Engineer: The target is bacterial methylglyoxal synthase: MELTKNIAIVAHDNCKKTMLEFVDCHFDILVNHNLYGTGTTGSMVEKLLFEKEDAAGATQFAGVHKMKSGPLGGDQQLGGLIADGKIDVLLFFWDPMEPQPHDVDVKALLRLAVLYNIPTASNRSSADFLISSPLFNSEYTIAECRYGK

The starting design is a 64-residue minibinder: GYSEEELDEIEIQVARAIAKLEDPEIKLEAVSTFFNLIKLMLMGGDIDKIVEEMKELLEEIEAQ

Predicted structure:
């Protein structure tokens, strides 16, 4: 992956506030990267970053690449981007307090991220560690994941 | 019937083959099929049918 990262940002409804807090905390890093967001999450993140950039007097942020919402096929769009090598980092905050991550779509997307060895964070703490890593601030080659051999 | 190990092997082969496709439209179509097969697998679908469909998908990809 290059120095400028392609970062996918996905959050279930009850995790959207936590995702926005993460984005707010790291806006100075995130505005320099290519952001992909699903549905409402993508729009909320974009609005927040434009507001933060305006307050800072900067104009470098190009917006968020918006995908469809999960029910409208956003997970398939994201899966295609992952398989095409277009996603460097997946930030996917899912809600464990729903009866299950019952959405087969959630499990399938996370499985694809493992199969393609994409750095993934599913909670605020992991996302903080990931974005603060020296590896995030470098060119990094994702190794092909080898199961079985 | 197919084993779980055979399912794991064909799944990885399909994932790798999709990554090598250059045509974006063909790749998106292949990913869509692959993603639906993964969903069927996670829902406890018939392993033999899933492996057969993954093998057919792999053959279609390799014919590109």
């Amino acid at each position: 992956m290059e120095l400028t990262k392609n970062i996918a940002i996905v959050a279930h409804d009850n995790c959207k506030k936590t995702m926005l807090e993460f984005v707010d905390c790291h806006f100075d890093i995130l505005v320099n990267h290519n952001l992909y967001g699903t549905g409402t999450t993508g729009s909320m993140v974009e609005k927040l970053l434009f507001e933060k950039e305006d307050a800072a007097g900067a104009t470098q942020f190009a917006g968020v690449h918006k995908m469809k919402s999960g029910p409208l096929g956003g997970d398939q769009q994201l899966g295609g981007l992952i398989a095409d090598g277009k996603i460097d980092v997946l930030l996917f905050f899912w809600d464990p307090m729903e009866p299950q991550p019952h959405d087969v779509d959630v499990k399938a997307l996370l499985r694809l991220a493992v199969l393609y060895n994409i750095p993934t964070a599913s909670n605020r703490s992991s996302a903080d560690f990931l974005i603060s890593s020296p590896l995030f601030n470098s060119e990094y080659t994702i190794a092909e994941c080898r199961y079985g051999k | 019937g197919y084993s779980e190990e055979e399912l794991d092997e064909i799944e990885i082969q399909v994932a790798r083959a999709i990554a090598k496709l250059e045509d974006p439209e063909i790749k998106l179509e292949a990913v869509s099929t692959f993603f639906n097969l993964i969903k069927l697998m996670l829902m406890g679908g018939d392993i033999d049918k899933i492996v057969e469909e993954m093998k057919e998908l792999l053959e279609e990809i390799e014919a590109q």

Where does it sit?

Analyst: Two binder helices lie against a mostly helical site. The target offers a hydrophobic patch of Ala108, Leu109, Leu112 and Leu115, bordered by Asp75, Asp84, Asp105 and Arg111, with Tyr147 on a nearby loop. Residues numbered above 64 here are the target's, and the rest are the binder's. All structures and binding effects here are computed, not measured.

Engineer: Ile12, on binder helix 1, rests against target Tyr147. Is binding lost with I12A?

Analyst: Yes, predicted binding declines sharply, and no reliable pose emerges. Alanine is probably too short to reach the ring. The starting design remains the baseline.

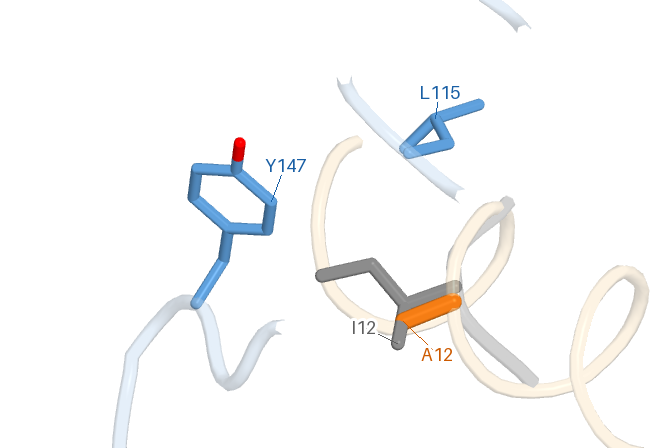
I12A overlaid on the baseline pose, with the old side chain gray, the new one orange, and target Leu115 and Tyr147 blue. Only one of the repeated predictions is pictured each time, with dashes for its possible hydrogen bonds; the discussion ignores those that don't recur across predictions.

Engineer: Lys39, on helix 2, forms salt bridges with Asp75 and Asp105 and touches Val104. Does K39D impair binding?

Analyst: Yes, modelled binding is impaired, so Lys39 stays. The pose is uncertain, but a carboxylate facing two aspartates would likely be repelled.

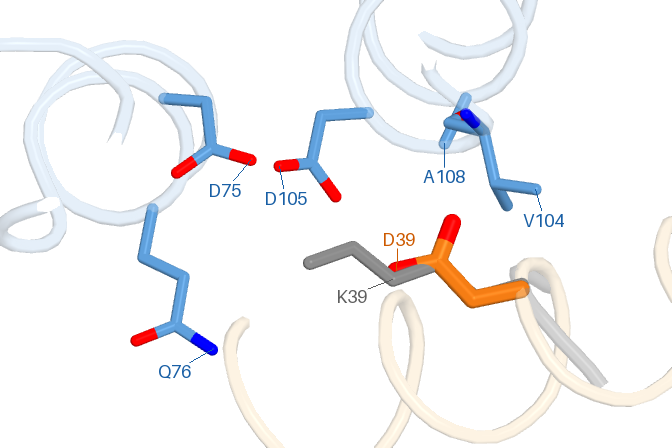
K39D overlaid on the baseline pose near target Asp75, Val104 and Asp105.

Engineer: Back at Ile12 and its Tyr147 contact, does I12L bind more tightly than the baseline?

Analyst: No, about as tightly in the prediction. Leucine still reaches Tyr147, suggesting that hydrophobic bulk matters more than branching. Ile12 stays.

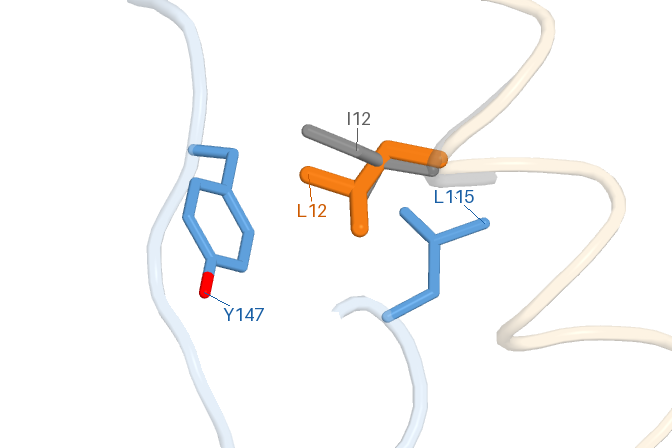
I12L beside target Leu115 and Tyr147.

Engineer: Glu11, on helix 1, pairs with Arg111 and touches Leu115. Leu42, on helix 2, meets Lys107 and Ala108. What is expected of E11W/L42F?

Analyst: Binding is likely much impaired, with no dependable pose, and neither is kept. Losing the salt bridge or crowding in two rings could be responsible.

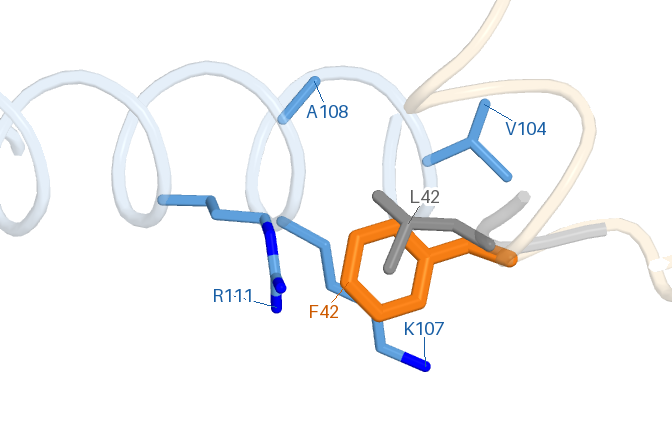
L42F near target Val104, Lys107, Ala108 and Arg111.

Engineer: On helix 1, Asp8 only grazes Arg111, and Ala19 hardly reaches Ala83 and Tyr116. Is D8F/A19Q predicted to strengthen or weaken binding?

Analyst: It is predicted to strengthen it, and both enter the baseline. Phe8 lies against Arg111, Leu115 and Tyr147, while Gln19 meets Tyr116. The larger side chains probably cover unused surface, though this step cannot divide the credit.

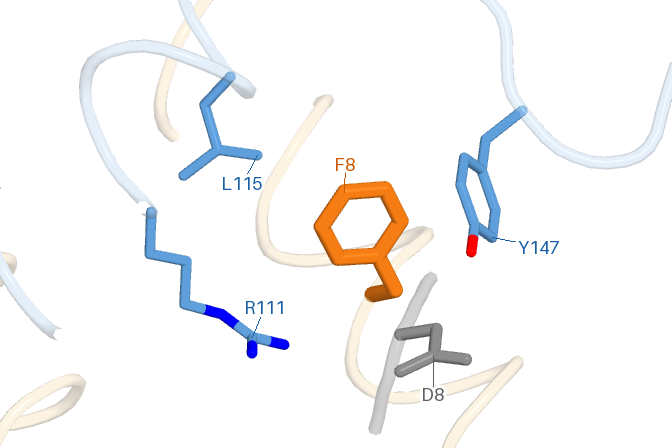
D8F with target Arg111, Leu115 and Tyr147.

Engineer: Phe35, on helix 2, sits among Asp75, Gln76, Ala108, Leu109 and Leu112. Does F35W give the target a stronger partner?

Analyst: Yes, a stronger predicted partner, and it is carried forward. Trp35 keeps those contacts and adds Gly79, although Lys39 loses its bridge to Asp75. The larger indole seems to fill this hollow better.

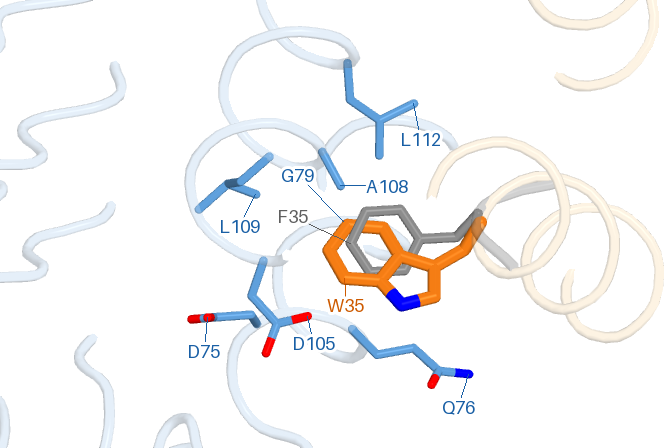
F35W among target Asp75, Gln76, Gly79, Ala108, Leu109 and Leu112.

Engineer: Leu42 leans on Lys107 and Ala108. Is binding lost with L42S?

Analyst: Yes, computed binding declines, so Leu42 stays. Ser42 touches only Ala108, and contacts shift elsewhere, with Ile38 leaving Leu112. A small polar side chain probably buries too little surface.

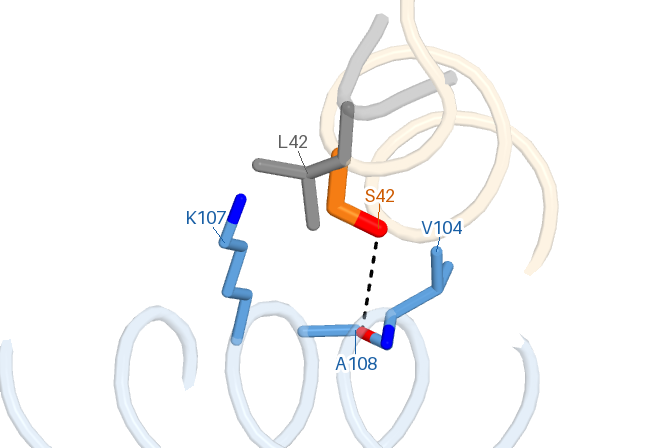
L42S beside target Val104, Lys107 and Ala108.

Engineer: Glu11 bridges to Arg111 and meets Leu115, while Ile38, on helix 2, covers Ala108 and Leu112. Does E11I/I38H impair binding?

Analyst: Yes, predicted binding is severely impaired, and both are dropped. No pose is trustworthy. Removing a charge pair and putting polar histidine on a hydrophobic patch are both plausible causes.

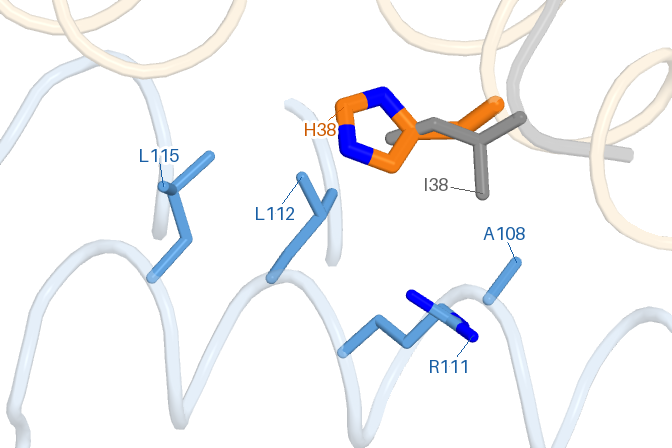
I38H near target Ala108, Arg111, Leu112 and Leu115.

Engineer: On helix 2, Val31 now touches Ala83, and Asn36 has no lasting target contact. Does V31Y/N36Y bind more tightly than the baseline?

Analyst: Yes, far more tightly in the prediction, making it the new baseline. Tyr31 lies across Gln76, Gly79, Gly80, Ala83 and Leu112 and hydrogen-bonds to the backbone of Gln76 and Gly80. Trp35 also gains a hydrogen bond to Gln76 while leaving Gly79, and Leu42 reaches Val104. Glycines leave the target's backbone accessible, which should suit a flat ring bearing a hydroxyl. Tyr36 finds no steady partner, so Tyr31 is the likelier contributor, though the step does not isolate it.

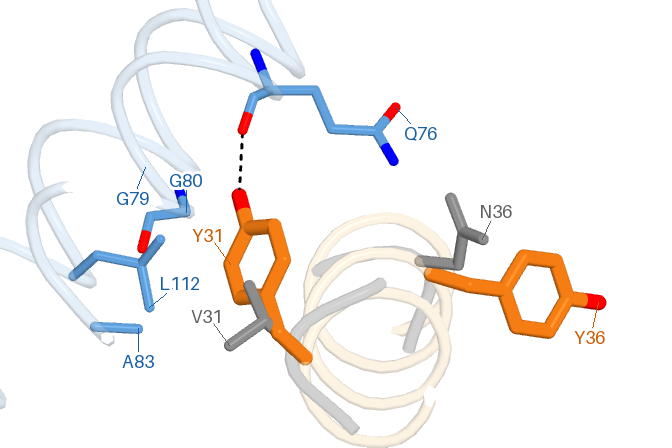
V31Y/N36Y with target Gln76, Gly79, Gly80, Ala83 and Leu112.

Engineer: Trp35 now touches Asp75, Asp105, Ala108, Leu109 and Leu112 and hydrogen-bonds to Gln76. What is expected of the reversal W35F?

Analyst: Binding is likely impaired, so Trp35 stays. Phe35 reaches only Gln76, Ala108 and Leu112. The cost probably comes from its smaller ring, which also cannot donate the hydrogen bond.

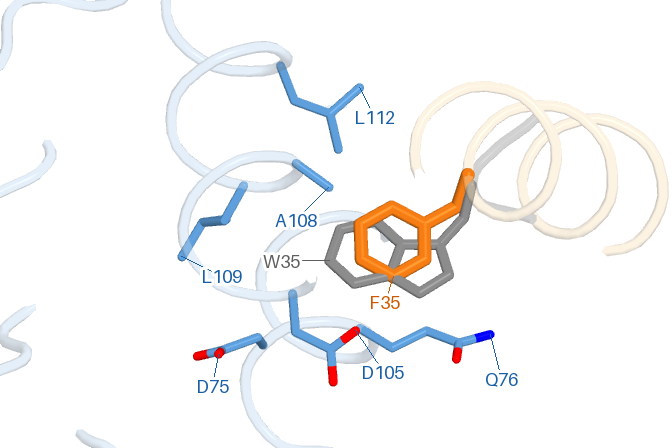
W35F among target Asp75, Gln76, Asp105, Ala108, Leu109 and Leu112.

Engineer: Ala15, on helix 1, sits against Tyr116 with a backbone hydrogen bond, and Trp35 occupies its hollow. Is A15Y/W35L predicted to strengthen or weaken binding?

Analyst: It is predicted to weaken it greatly, leaving no clear pose, and the baseline stands. Leucine may underfill the hollow, and tyrosine may crowd Tyr116.

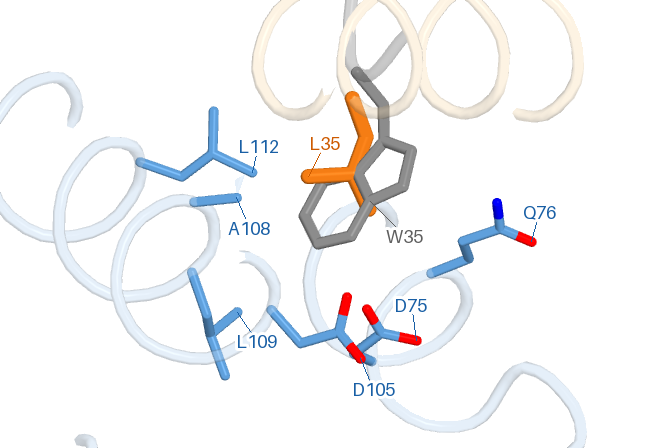
W35L near target Gln76, Ala108, Leu109 and Leu112.

Engineer: Met41, on helix 2, touches Arg111, and Leu42 touches Val104, Lys107 and Ala108. Does M41W/L42R make a stronger partner?

Analyst: No, a much weaker one by prediction, and neither is kept. The contacts are unresolved, but Arg42 would bring positive charge near Lys107 and Arg111, and Trp41 may not fit.

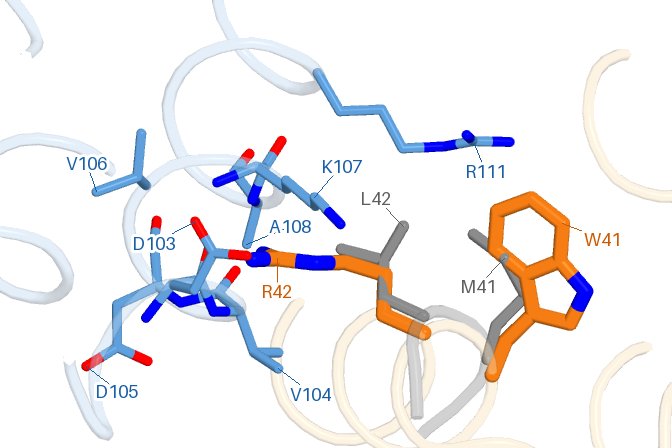
M41W/L42R overlaid on the baseline pose near target Val104, Lys107, Ala108 and Arg111.

Engineer: Ile18, on helix 1, just brushes Ala83 and Tyr116, while Tyr31 bonds to the backbone of Gln76 and Gly80. Is binding lost with I18K/Y31F?

Analyst: Yes, modelled binding falls steeply, with no reliable pose, so both are dropped. Phenylalanine lacks the hydroxyl for those bonds, but a partly buried lysine could also be costly.

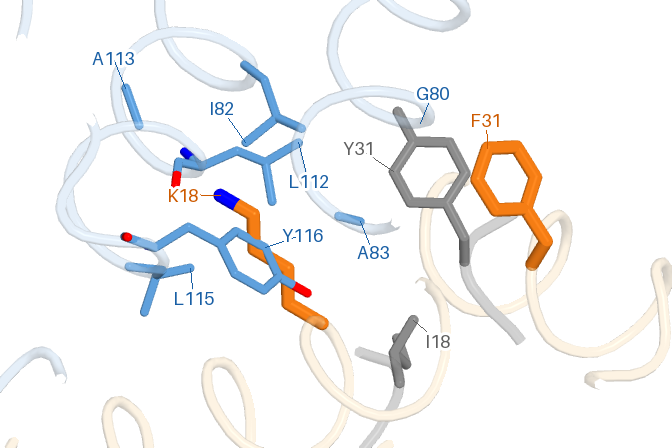
I18K/Y31F overlaid on the baseline pose near target Gly80, Ala83, Leu112 and Tyr116.

Engineer: Phe8 contacts Arg111, Leu115 and Tyr147, and Trp35 spans the hollow from Gln76 to Leu109. Does F8D/W35F impair binding?

Analyst: Yes, predicted binding is heavily impaired, and the baseline holds. Asp8 forms a salt bridge with Arg111 but loses the ring's packing, and Phe35 again lacks the hydrogen bond. The loss exceeds that of W35F alone, suggesting that packing at position 8 is worth more than the charge pair.

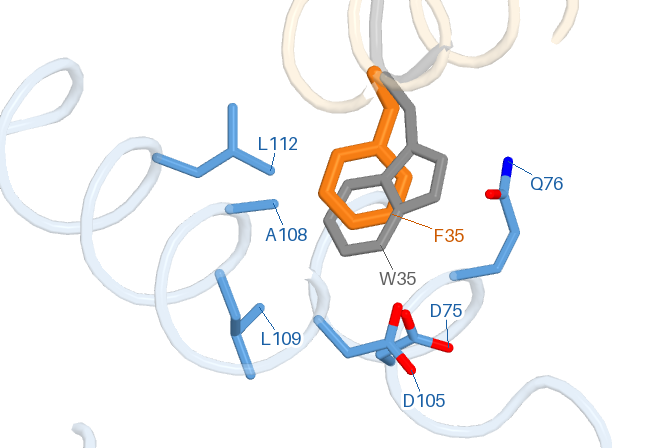
W35F in the double variant, near target Gln76, Ala108 and Leu112.

Engineer: Glu11 still pairs with Arg111, and Phe34, on helix 2, covers Leu112 and Leu115. Does E11Y/F34V bind more tightly?

Analyst: No, far less tightly in the prediction, and neither is adopted. The pose is uncertain. Tyrosine cannot keep the salt bridge, and valine probably leaves the leucines less covered.

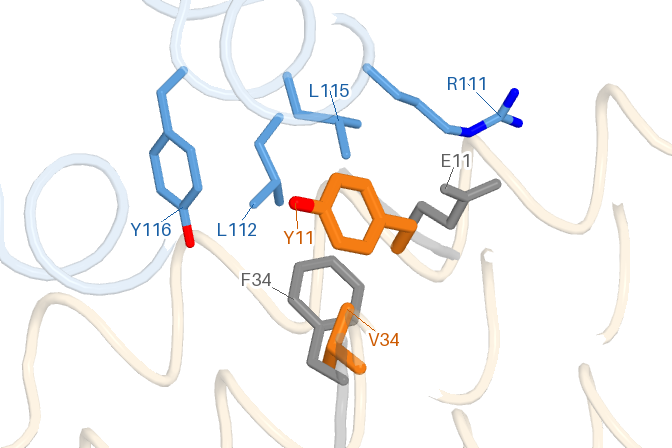
E11Y/F34V overlaid on the baseline pose near target Arg111, Leu112, Leu115 and Tyr116.

Engineer: Lys27, on helix 2, forms a salt bridge with Asp84, and Tyr31 covers the stretch around Gly80. What is expected of K27E/Y31A?

Analyst: Binding is likely much impaired, so the baseline stays. Glu27 puts negative charge beside Asp84, Ala31 scarcely reaches the target, and Trp35 loses its bond to Gln76. Repulsion and lost packing may both contribute.

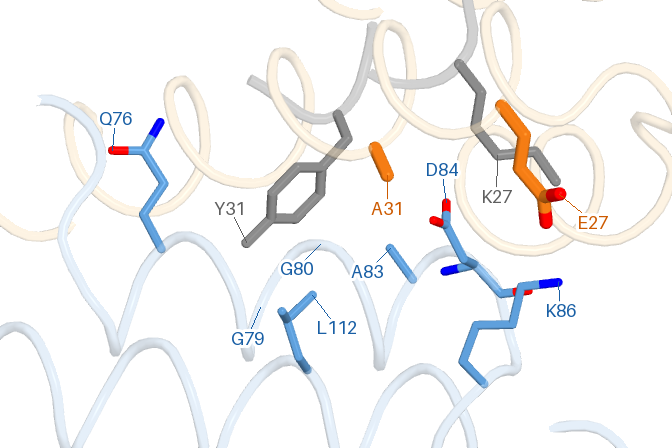
K27E/Y31A with target Gln76, Gly80, Ala83 and Asp84.

Engineer: Ala15 meets Tyr116, and Leu42 meets Val104, Lys107 and Ala108. Does A15M/L42Y give the target a stronger partner?

Analyst: No, a far weaker predicted partner, and it is set aside. Met15 touches Tyr116 without the backbone hydrogen bond, while Tyr42 keeps leucine's contacts and adds a hydrogen bond to Arg111. These contacts do not explain so large a loss.

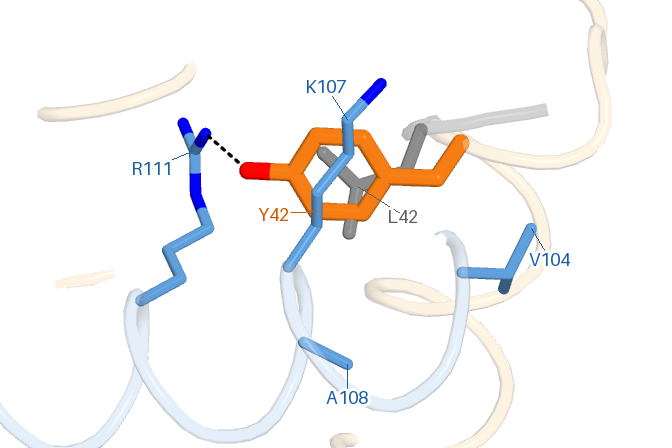
L42Y beside target Val104, Lys107, Ala108 and Arg111.

Engineer: Which design is best overall?

Analyst: The one carrying D8F/A19Q/V31Y/F35W/N36Y, predicted to bind far better than the start, with a confidently modelled interface: GYSEEELFEIEIQVARAIQKLEDPEIKLEAYSTFWYLIKLMLMGGDIDKIVEEMKELLEEIEAQ

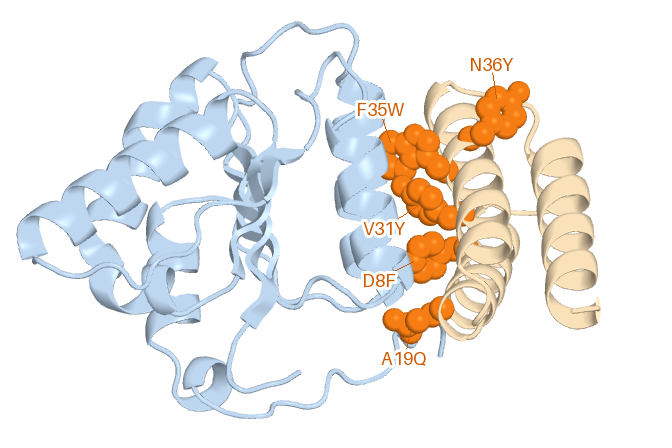
The final complex, with the target pale blue, the binder pale orange and the substituted side chains as orange spheres.

Engineer: What does this target want from a binder?

Analyst: The predictions favor aromatic rings at particular places: tryptophan at 35 in the hollow between Gln76 and Leu109, tyrosine at 31 over the exposed backbone around Gly80, and phenylalanine at 8 against Leu115 and Tyr147. They also favor isoleucine or leucine at 12, leucine at 42, and lysine at 39 facing Asp105.

On the evidence of paired substitutions only, they favor keeping Phe34 and Ile38 on the hydrophobic patch, a small residue at 15, Glu11 opposite Arg111, and Lys27 opposite Asp84. Support for Tyr31 likewise comes from pairs. They disfavor shrinking the packing residues and placing like charges together. Extra bulk is no general remedy, since every pair that enlarges position 15 or 42 is predicted to bind far worse.